Mutating a nanobody against ACP phosphodiesterase

The target is ACP phosphodiesterase from Cerasicoccus, or possibly one domain of it: MNWLAHVTLSPPNCEMQLGNLLADLLKGRKWPEMSDDLSAGIKLHYRIDHYTDSHELWKRSCRRLSERGYLRGVVIDVVYDHFLTKHWMNFATQSMRDFLDDFYVETEQHTEGLPDDARAFVESLVESDRLGRYGDPKSIHLAMARIDERLSERIRRRETMTQYIPLLVDAYDGIEEDFLEFFPQLMAHANAAEEPKAMFC

The starting nanobody, numbered sequentially along its chain, is: EVQLQESGGGLVQAGGSLRLSCAASGSSISDLNMGWYRQAPGKQREVVAVILSDGFTSYVDSVKGRFTISRDNAKNTVYLQMNSLKPEDTAVYYCNVVRFGSRTDAEWGKGTLVTVSS

Structure prediction before any mutation:
Amino acid sequence: MNWLAHVTLSPPNCEMQLGNLLADLLKGRKWPEMSDDLSAGIKLHYRIDHYTDSHELWKRSCRRLSERGYLRGVVIDVVYDHFLTKHWMNFATQSMRDFLDDFYVETEQHTEGLPDDARAFVESLVESDRLGRYGDPKSIHLAMARIDERLSERIRRRETMTQYIPLLVDAYDGIEEDFLEFFPQLMAHANAAEEPKAMFC
Amino acid sequence: EVQLQESGGGLVQAGGSLRLSCAASGSSISDLNMGWYRQAPGKQREVVAVILSDGFTSYVDSVKGRFTISRDNAKNTVYLQMNSLKPEDTAVYYCNVVRFGSRTDAEWGKGTLVTVSS
């Protein structure tokens, strides 16, 4: 799953949401002021990714896109965030706009304790409303192009994210079906794997 | 604010059926996504089935075709019909709200034990 899903699958605790969002960027770093909630969010990130990567519906989505491909899983994760945006009201009682605005406001209280690169990333993400942009199918292309800009030269020589766009057009409806069946199971898994309420007492 | 009580568990032979109930109180579940979970001894709690507030259902592969989740909003209750039970289905079964975003949580109940004998 990508950034939007990771924030939304977290408990309504900004530090956990940030830990889940930032886990890949943080690369296992630890520091003395690192909160327990941030650490719990990082753990939740890896549990979500492990469940997703091992799930037959996600694997089926990857195969619908292409038989092979180094980046096909990353493409499916971006497309799943798009489908989350598209189908948001199937899963939530709060509008996506209200959810994101609440998250963005809360982040202002919690970025001081982050490493400089993580703080800059969060501030840029909030300023540009990056999570709010997945709803338009044209924004999938833009999200893929942004990832291509960050690929190492070695990976880019093998393939790019945007090379998958014609294949995605053909597989779009099938991947949407897979997402709609998969995401409720992922939501439940994220809840089932959470620590007992002792963290909030 | 939502309190949940599971019932309907028991001892059943393989191939048998049971119907679990999850009675909610304190607030209506009609706008909530609901799920059934199970926990076998020494294992983590795992999702079994989910029903969204609009009635859409989703099942993990190990129970698909055998289990049916349903809801009766007038009774504020969620059900799990379990058919063709296997010894591997032996666990304590729990229901809970399936949270998305910043919505209301419920505490885990005591669950209801299902034992499937061979």

All structures and binding outcomes here are computed predictions, with no experimental measurements behind them.

The first variant, Arg103→Ser in the nanobody's CDR3, is predicted to impair binding relative to the starting design, our initial reference. Neither side chain holds a lasting contact with the target, so the site itself offers no explanation. Elsewhere, binder Asn33 loses its hydrogen bond to the backbone of target Phe91 and binder Phe56 leaves target Pro184, while binder Ser58 settles against target Glu181. The reference stays.

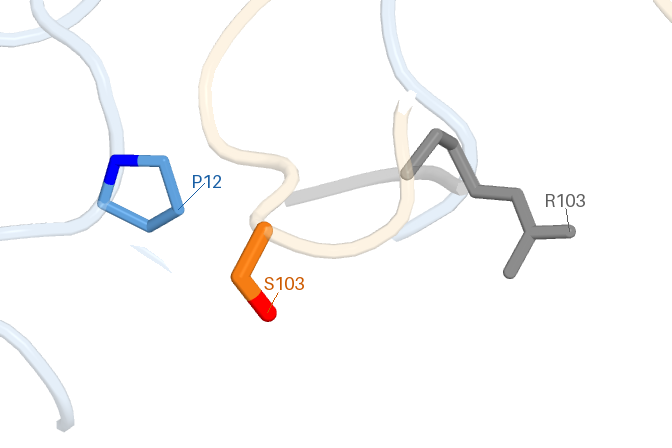
Arg103→Ser near target Pro12, with the old binder laid onto the new pose, the old side chain gray, the new one orange and target residues blue. Dashes in these pictures mark polar contacts in a single prediction; the text goes by what most predictions agree on, which may be fewer bonds.

With Arg103→Ser + Asp105→Pro, predicted binding is better than that of the reference. Ser103 still makes no lasting contact, but Pro105, also in CDR3, brushes target Glu194 and Pro196, which the aspartate did not. Binder Arg99 gains hydrogen bonds to the backbone of target Leu9 and Ser10. Since the serine alone was unfavorable, the gain points to the proline, which may stiffen the loop and removes a negative charge near a target glutamate. This variant becomes the reference.

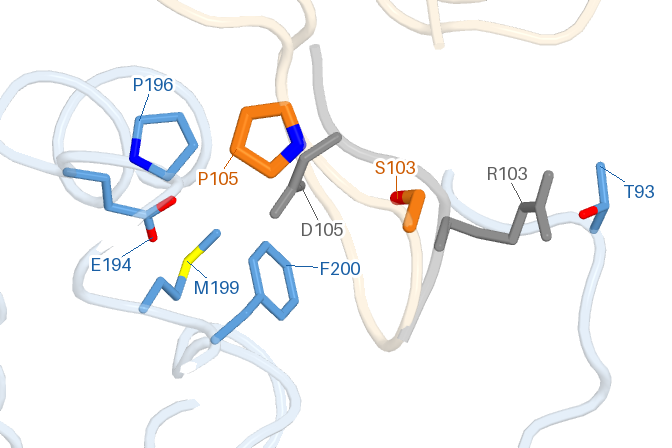
Arg103→Ser + Asp105→Pro, with target Thr93, Glu194, Pro196, Met199 and Phe200.

The expected effect of Gly101→Glu on affinity is strongly detrimental. This CDR3 glycine lies lightly against target Thr8, Ser10, Pro12 and Phe99, whereas the glutamate finds no stable partner. The pose shifts, binder Arg99 loses its bonds to target Leu9 and Ser10, and binder Ser102 loses its hydrogen bond to target Gln94. The loop may need glycine's small size or backbone freedom here, and the glycine is kept.

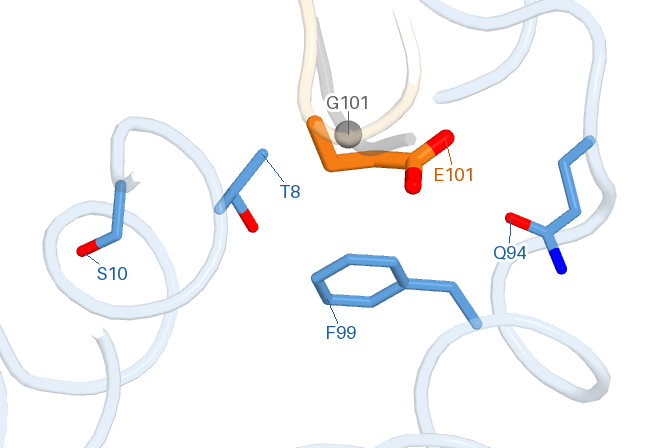
Gly101→Glu, with target Thr8, Ser10, Gln94 and Phe99.

Gly101→Tyr is predicted to impair binding severely. The tyrosine does find partners, resting against target Gln94 and Phe99 and hydrogen bonding to target Asp102, but binder Ser102 again loses its bond to Gln94. A charged and an aromatic replacement have now both fared badly, which suggests that new contacts cannot make up for disturbing this stretch of loop. Gly101 stays.

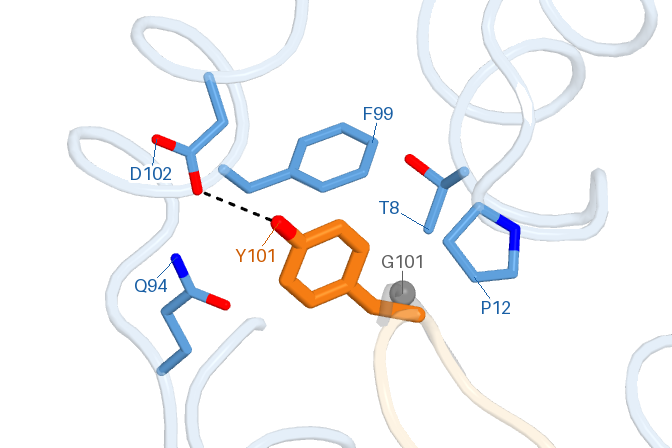
Gly101→Tyr, with target Thr8, Pro12, Gln94, Phe99 and Asp102.

After Arg99→Tyr, modelled binding is far worse than that of the reference. The CDR3 arginine lies against target Pro11 and hydrogen bonds to the backbone of Leu9 and Ser10. Tyrosine instead contacts target Asn191 and Glu194, bonding to the first through its backbone and also to the second. A rigid, neutral ring seems a poor substitute for a long, charged hydrogen-bond donor, and the mutation is dropped.

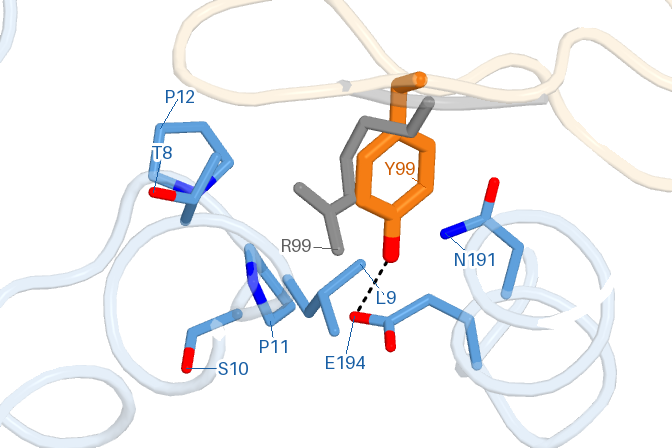
Arg99→Tyr, with target Thr8 through Pro12, Asn191 and Glu194.

For Ser102→Thr, essentially no effect on affinity is expected. The CDR3 serine hydrogen bonds to target Gln94, while the threonine only grazes Gln94 and Pro12. That bond therefore appears dispensable, and its loss is unlikely by itself to explain the results at position 101. With nothing gained, the reference is unchanged.

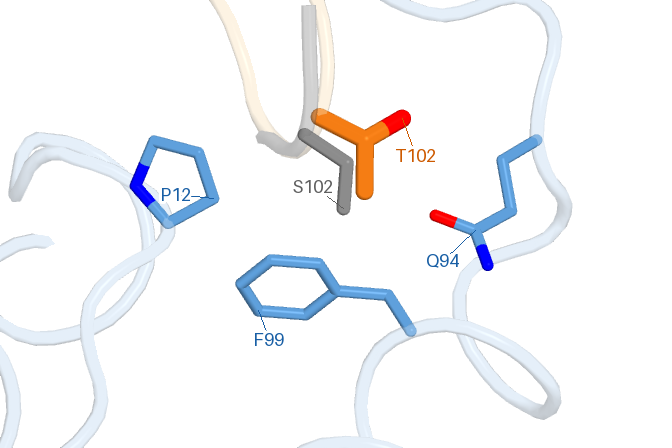
Ser102→Thr, with target Pro12, Gln94 and Phe99.

Phe100→Trp is expected to weaken binding. The CDR3 phenylalanine sits in a largely hydrophobic pocket formed by target Thr8, Leu84, Trp88, Phe91, Ala92, Phe183 and Met187. With tryptophan, the nanobody is modelled in a different pose, the new ring lying against target Ile140, Ile165, Leu168 and Val169. The likely reading is that the larger ring does not fit the original pocket, and the variant is set aside.

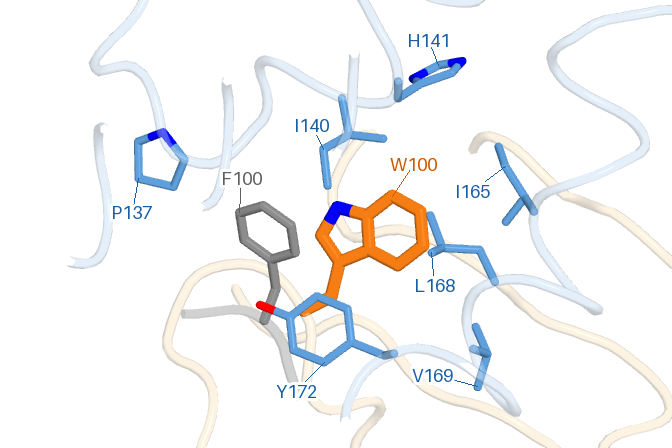
Phe100→Trp, with the old binder laid onto the new pose and target residues including Ile140, Ile165, Leu168 and Val169.

Predicted binding after Arg99→Lys + Pro105→Asp is far worse than that of the reference. The pose changes: Lys99 lies against target Tyr172 and forms a salt bridge with Asp173, away from the arginine's partners at Leu9 to Pro11. The restored aspartate loses the proline's light touch on target Glu194 and Pro196. This variant alone cannot divide the blame between the mutations, and neither is kept.

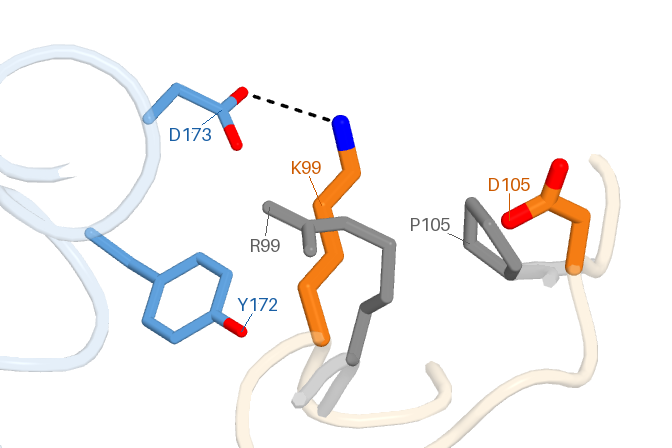
Arg99→Lys + Pro105→Asp, with the old binder laid onto the new pose and target Tyr172 and Asp173.

On its own, Arg99→Lys has a strongly detrimental predicted effect on affinity, so it could account for the previous result. The lysine contacts target Asn191 and forms a salt bridge with Glu194, but gives up Leu9, Ser10 and Pro11. Positive charge is apparently not enough. Arginine's reach and its flat guanidinium group, which donates hydrogen bonds in several directions, may supply what both lysine and tyrosine lack. Arg99 remains.

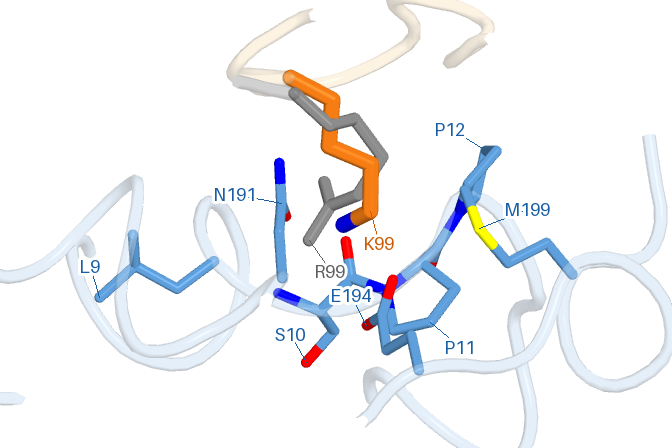
Arg99→Lys, with target Leu9 through Pro12, Asn191, Glu194 and Met199.

Phe100→Leu is predicted to improve binding. Leucine occupies the same target pocket, keeping Thr8, Trp88, Phe91, Ala92, Phe183 and Met187 while exchanging Leu84 for Leu9. A smaller hydrophobic side chain may let the loop seat more comfortably. Binder Ser103 gains a hydrogen bond to target Thr93, and binder Phe56 trades target Pro184 for Glu181. Binder Arg99 gains a backbone hydrogen bond to target Asn191 and loses its bonds to Leu9 and Ser10, so those bonds cannot fully explain the preference for arginine. This variant is the new reference.

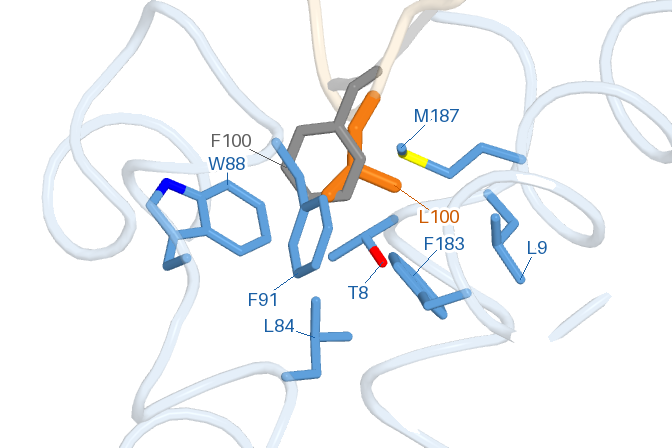
Phe100→Leu, with target Thr8, Leu9, Leu84, Trp88, Phe91, Phe183 and Met187.

With Val50→Pro + Val97→Glu, computed binding is worse than that of the reference. In CDR2, Pro50 keeps the valine's contact with target Pro184 and adds Gln185, while position 97 in CDR3 only skims target Asn191 before and after. Binder Asn33 loses its bond to target Phe91, and framework Arg45 loses both a hydrogen bond to the backbone of target Ala192 and a salt bridge with Glu195. Either mutation might disturb the nanobody's own strands, but their effects are not separated. Both valines stay.

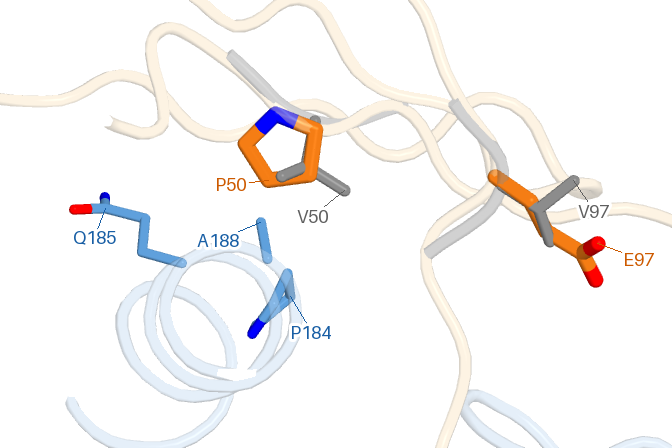
Val50→Pro + Val97→Glu, with target Pro184, Gln185 and Ala188.

The expected effect of Ser102→Pro + Ser103→Arg on affinity is detrimental. The serines' hydrogen bonds to target Gln94 and Thr93 disappear; the proline rests against target Pro12 and Phe99, and the arginine just reaches Pro12. Binder Arg45 loses its links to target Ala192 and Glu195, and binder Pro105 lifts off target Pro196. The loop may be sitting differently, though neither mutation can be singled out, and the pair is discarded.

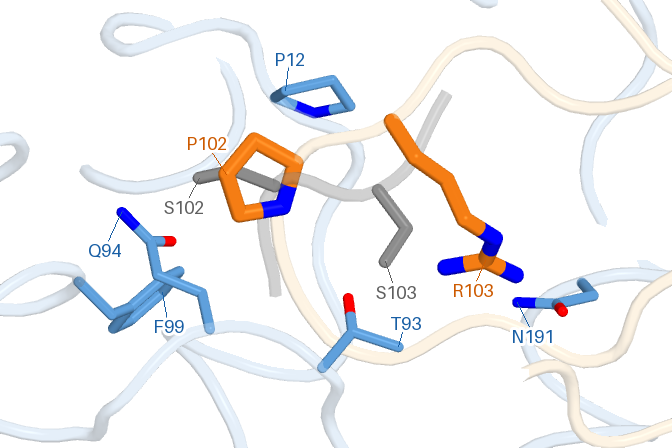
Ser102→Pro + Ser103→Arg, with target Pro12, Thr93, Gln94, Phe99 and Asn191.

Ser103→Asp is predicted to impair binding greatly. The serine's hydrogen bond to target Thr93 is gone, the aspartate has no lasting contact, and the nanobody takes a different pose. Negative charge may be unwelcome on a loop that approaches acidic target residues such as Glu194, although the contacts show no specific repulsion. Ser103 is retained.

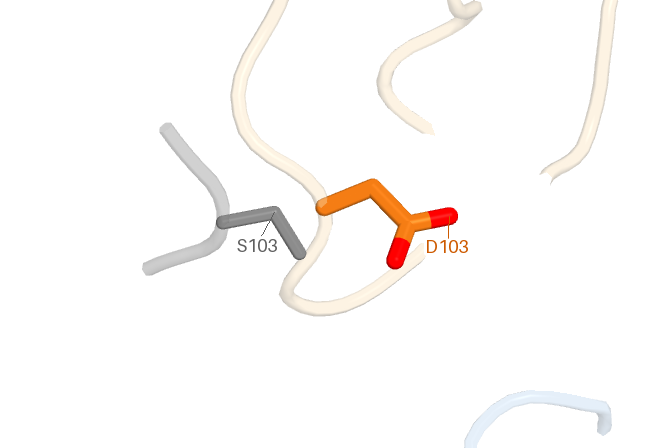
Ser103→Asp, with the old binder laid onto the new pose and no target residue near enough to draw.

After Leu52→Tyr, predicted binding is far worse than that of the reference. This CDR2 leucine nestles against target Phe91 and Pro184. The variant cannot be placed reliably on the target, so the tyrosine's contacts are unknown. A long aromatic side chain may simply be too bulky for the space, and the leucine stays.

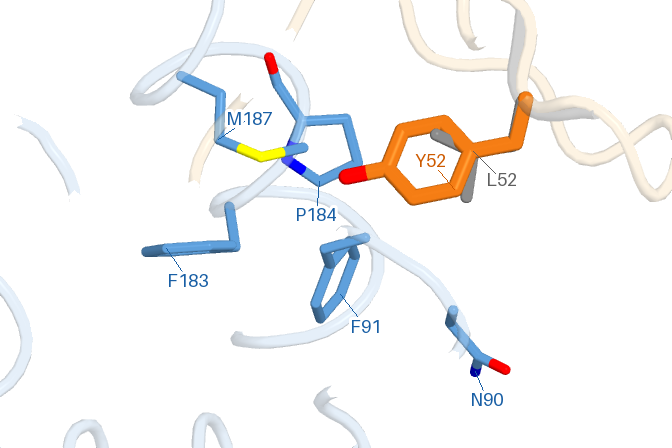
Leu52→Tyr, with the variant laid onto the earlier design's pose and target Asn90, Phe91, Phe183, Pro184 and Met187.

For Leu100→Asn, the predicted effect on affinity is detrimental. Asparagine is close to leucine in size but polar, and of the target pocket it keeps only Thr8. Binder Asn33 and Arg45 also lose their bonds to the target. Together with the phenylalanine and tryptophan results, this suggests that the pocket wants hydrophobic character as well as moderate size. Leu100 is kept.

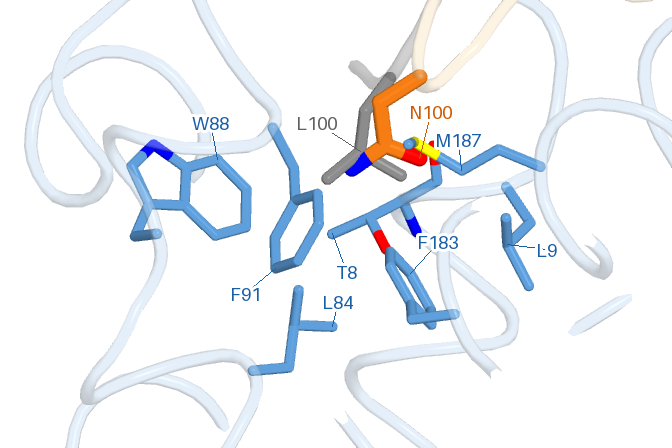
Leu100→Asn, with target Thr8, Leu9, Leu84, Trp88, Phe91, Phe183 and Met187.

Leu52→Thr is expected to weaken binding. The shorter, more polar threonine loses target Phe91 and Pro184 without finding other partners, and the bonds from binder Asn33 and Arg45 vanish again. Tyrosine seemed too large here and threonine seems too small, leaving leucine as the best fit of those tried. The reference stands.

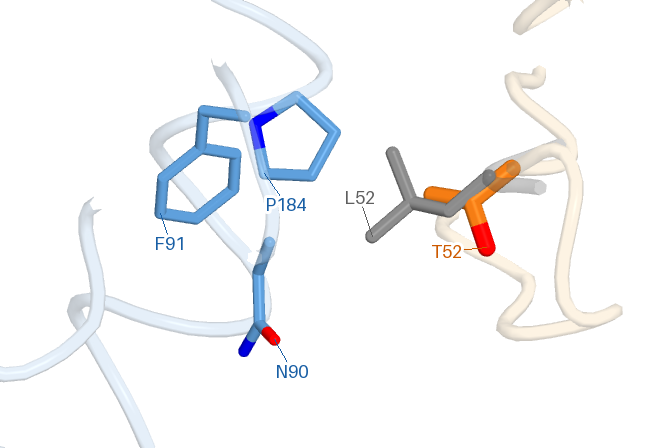
Leu52→Thr, with target Asn90, Phe91 and Pro184.

The best design overall carries Phe100→Leu + Arg103→Ser + Asp105→Pro. It is predicted to bind far better than the starting nanobody, with a confidently modelled interface, and its sequence is: EVQLQESGGGLVQAGGSLRLSCAASGSSISDLNMGWYRQAPGKQREVVAVILSDGFTSYVDSVKGRFTISRDNAKNTVYLQMNSLKPEDTAVYYCNVVRLGSSTPAEWGKGTLVTVSS

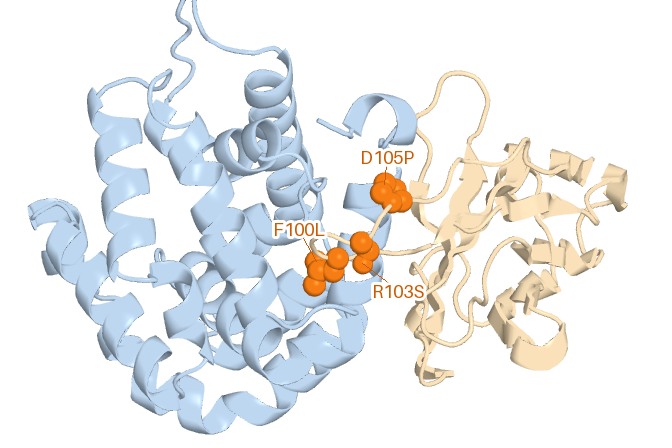
The whole final complex, with the target pale blue, the binder pale orange and the side chains that differ from the start as orange spheres.

Against this target, the predictions favor medium-sized hydrophobic side chains at two binder positions: Leu100 in the pocket lined by target Trp88, Phe91, Phe183 and Met187, and Leu52 against target Phe91 and Pro184. In CDR3 they also favor arginine at 99, whose salt bridge with target Glu194 appears in the final model, and glycine at 101, bonded backbone to backbone with target Thr8. Position 102 accepts serine or threonine. Serine at 103 is favored in the final loop, where it bonds to target Thr93, and so is proline at 105, against target Pro196, Met199 and Phe200.

Around this core, binder Val50, Phe56, Ser58, Tyr59 and Lys64 engage the target helix from Leu180 to Gln185, and framework Tyr37, Val47 and Trp108 cover target Ala188 and Ala192, though none was tested singly. The bonds from binder Asn33 to target Phe91 and from binder Arg45 to target Ala192 and Glu195 look worth preserving, since they often vanish in variants predicted to be weaker. The predictions argue against bulkier or more polar replacements at 52 and 100, large side chains at 101, lysine or tyrosine at 99, and aspartate at 103, even when the replacement brings new contacts of its own.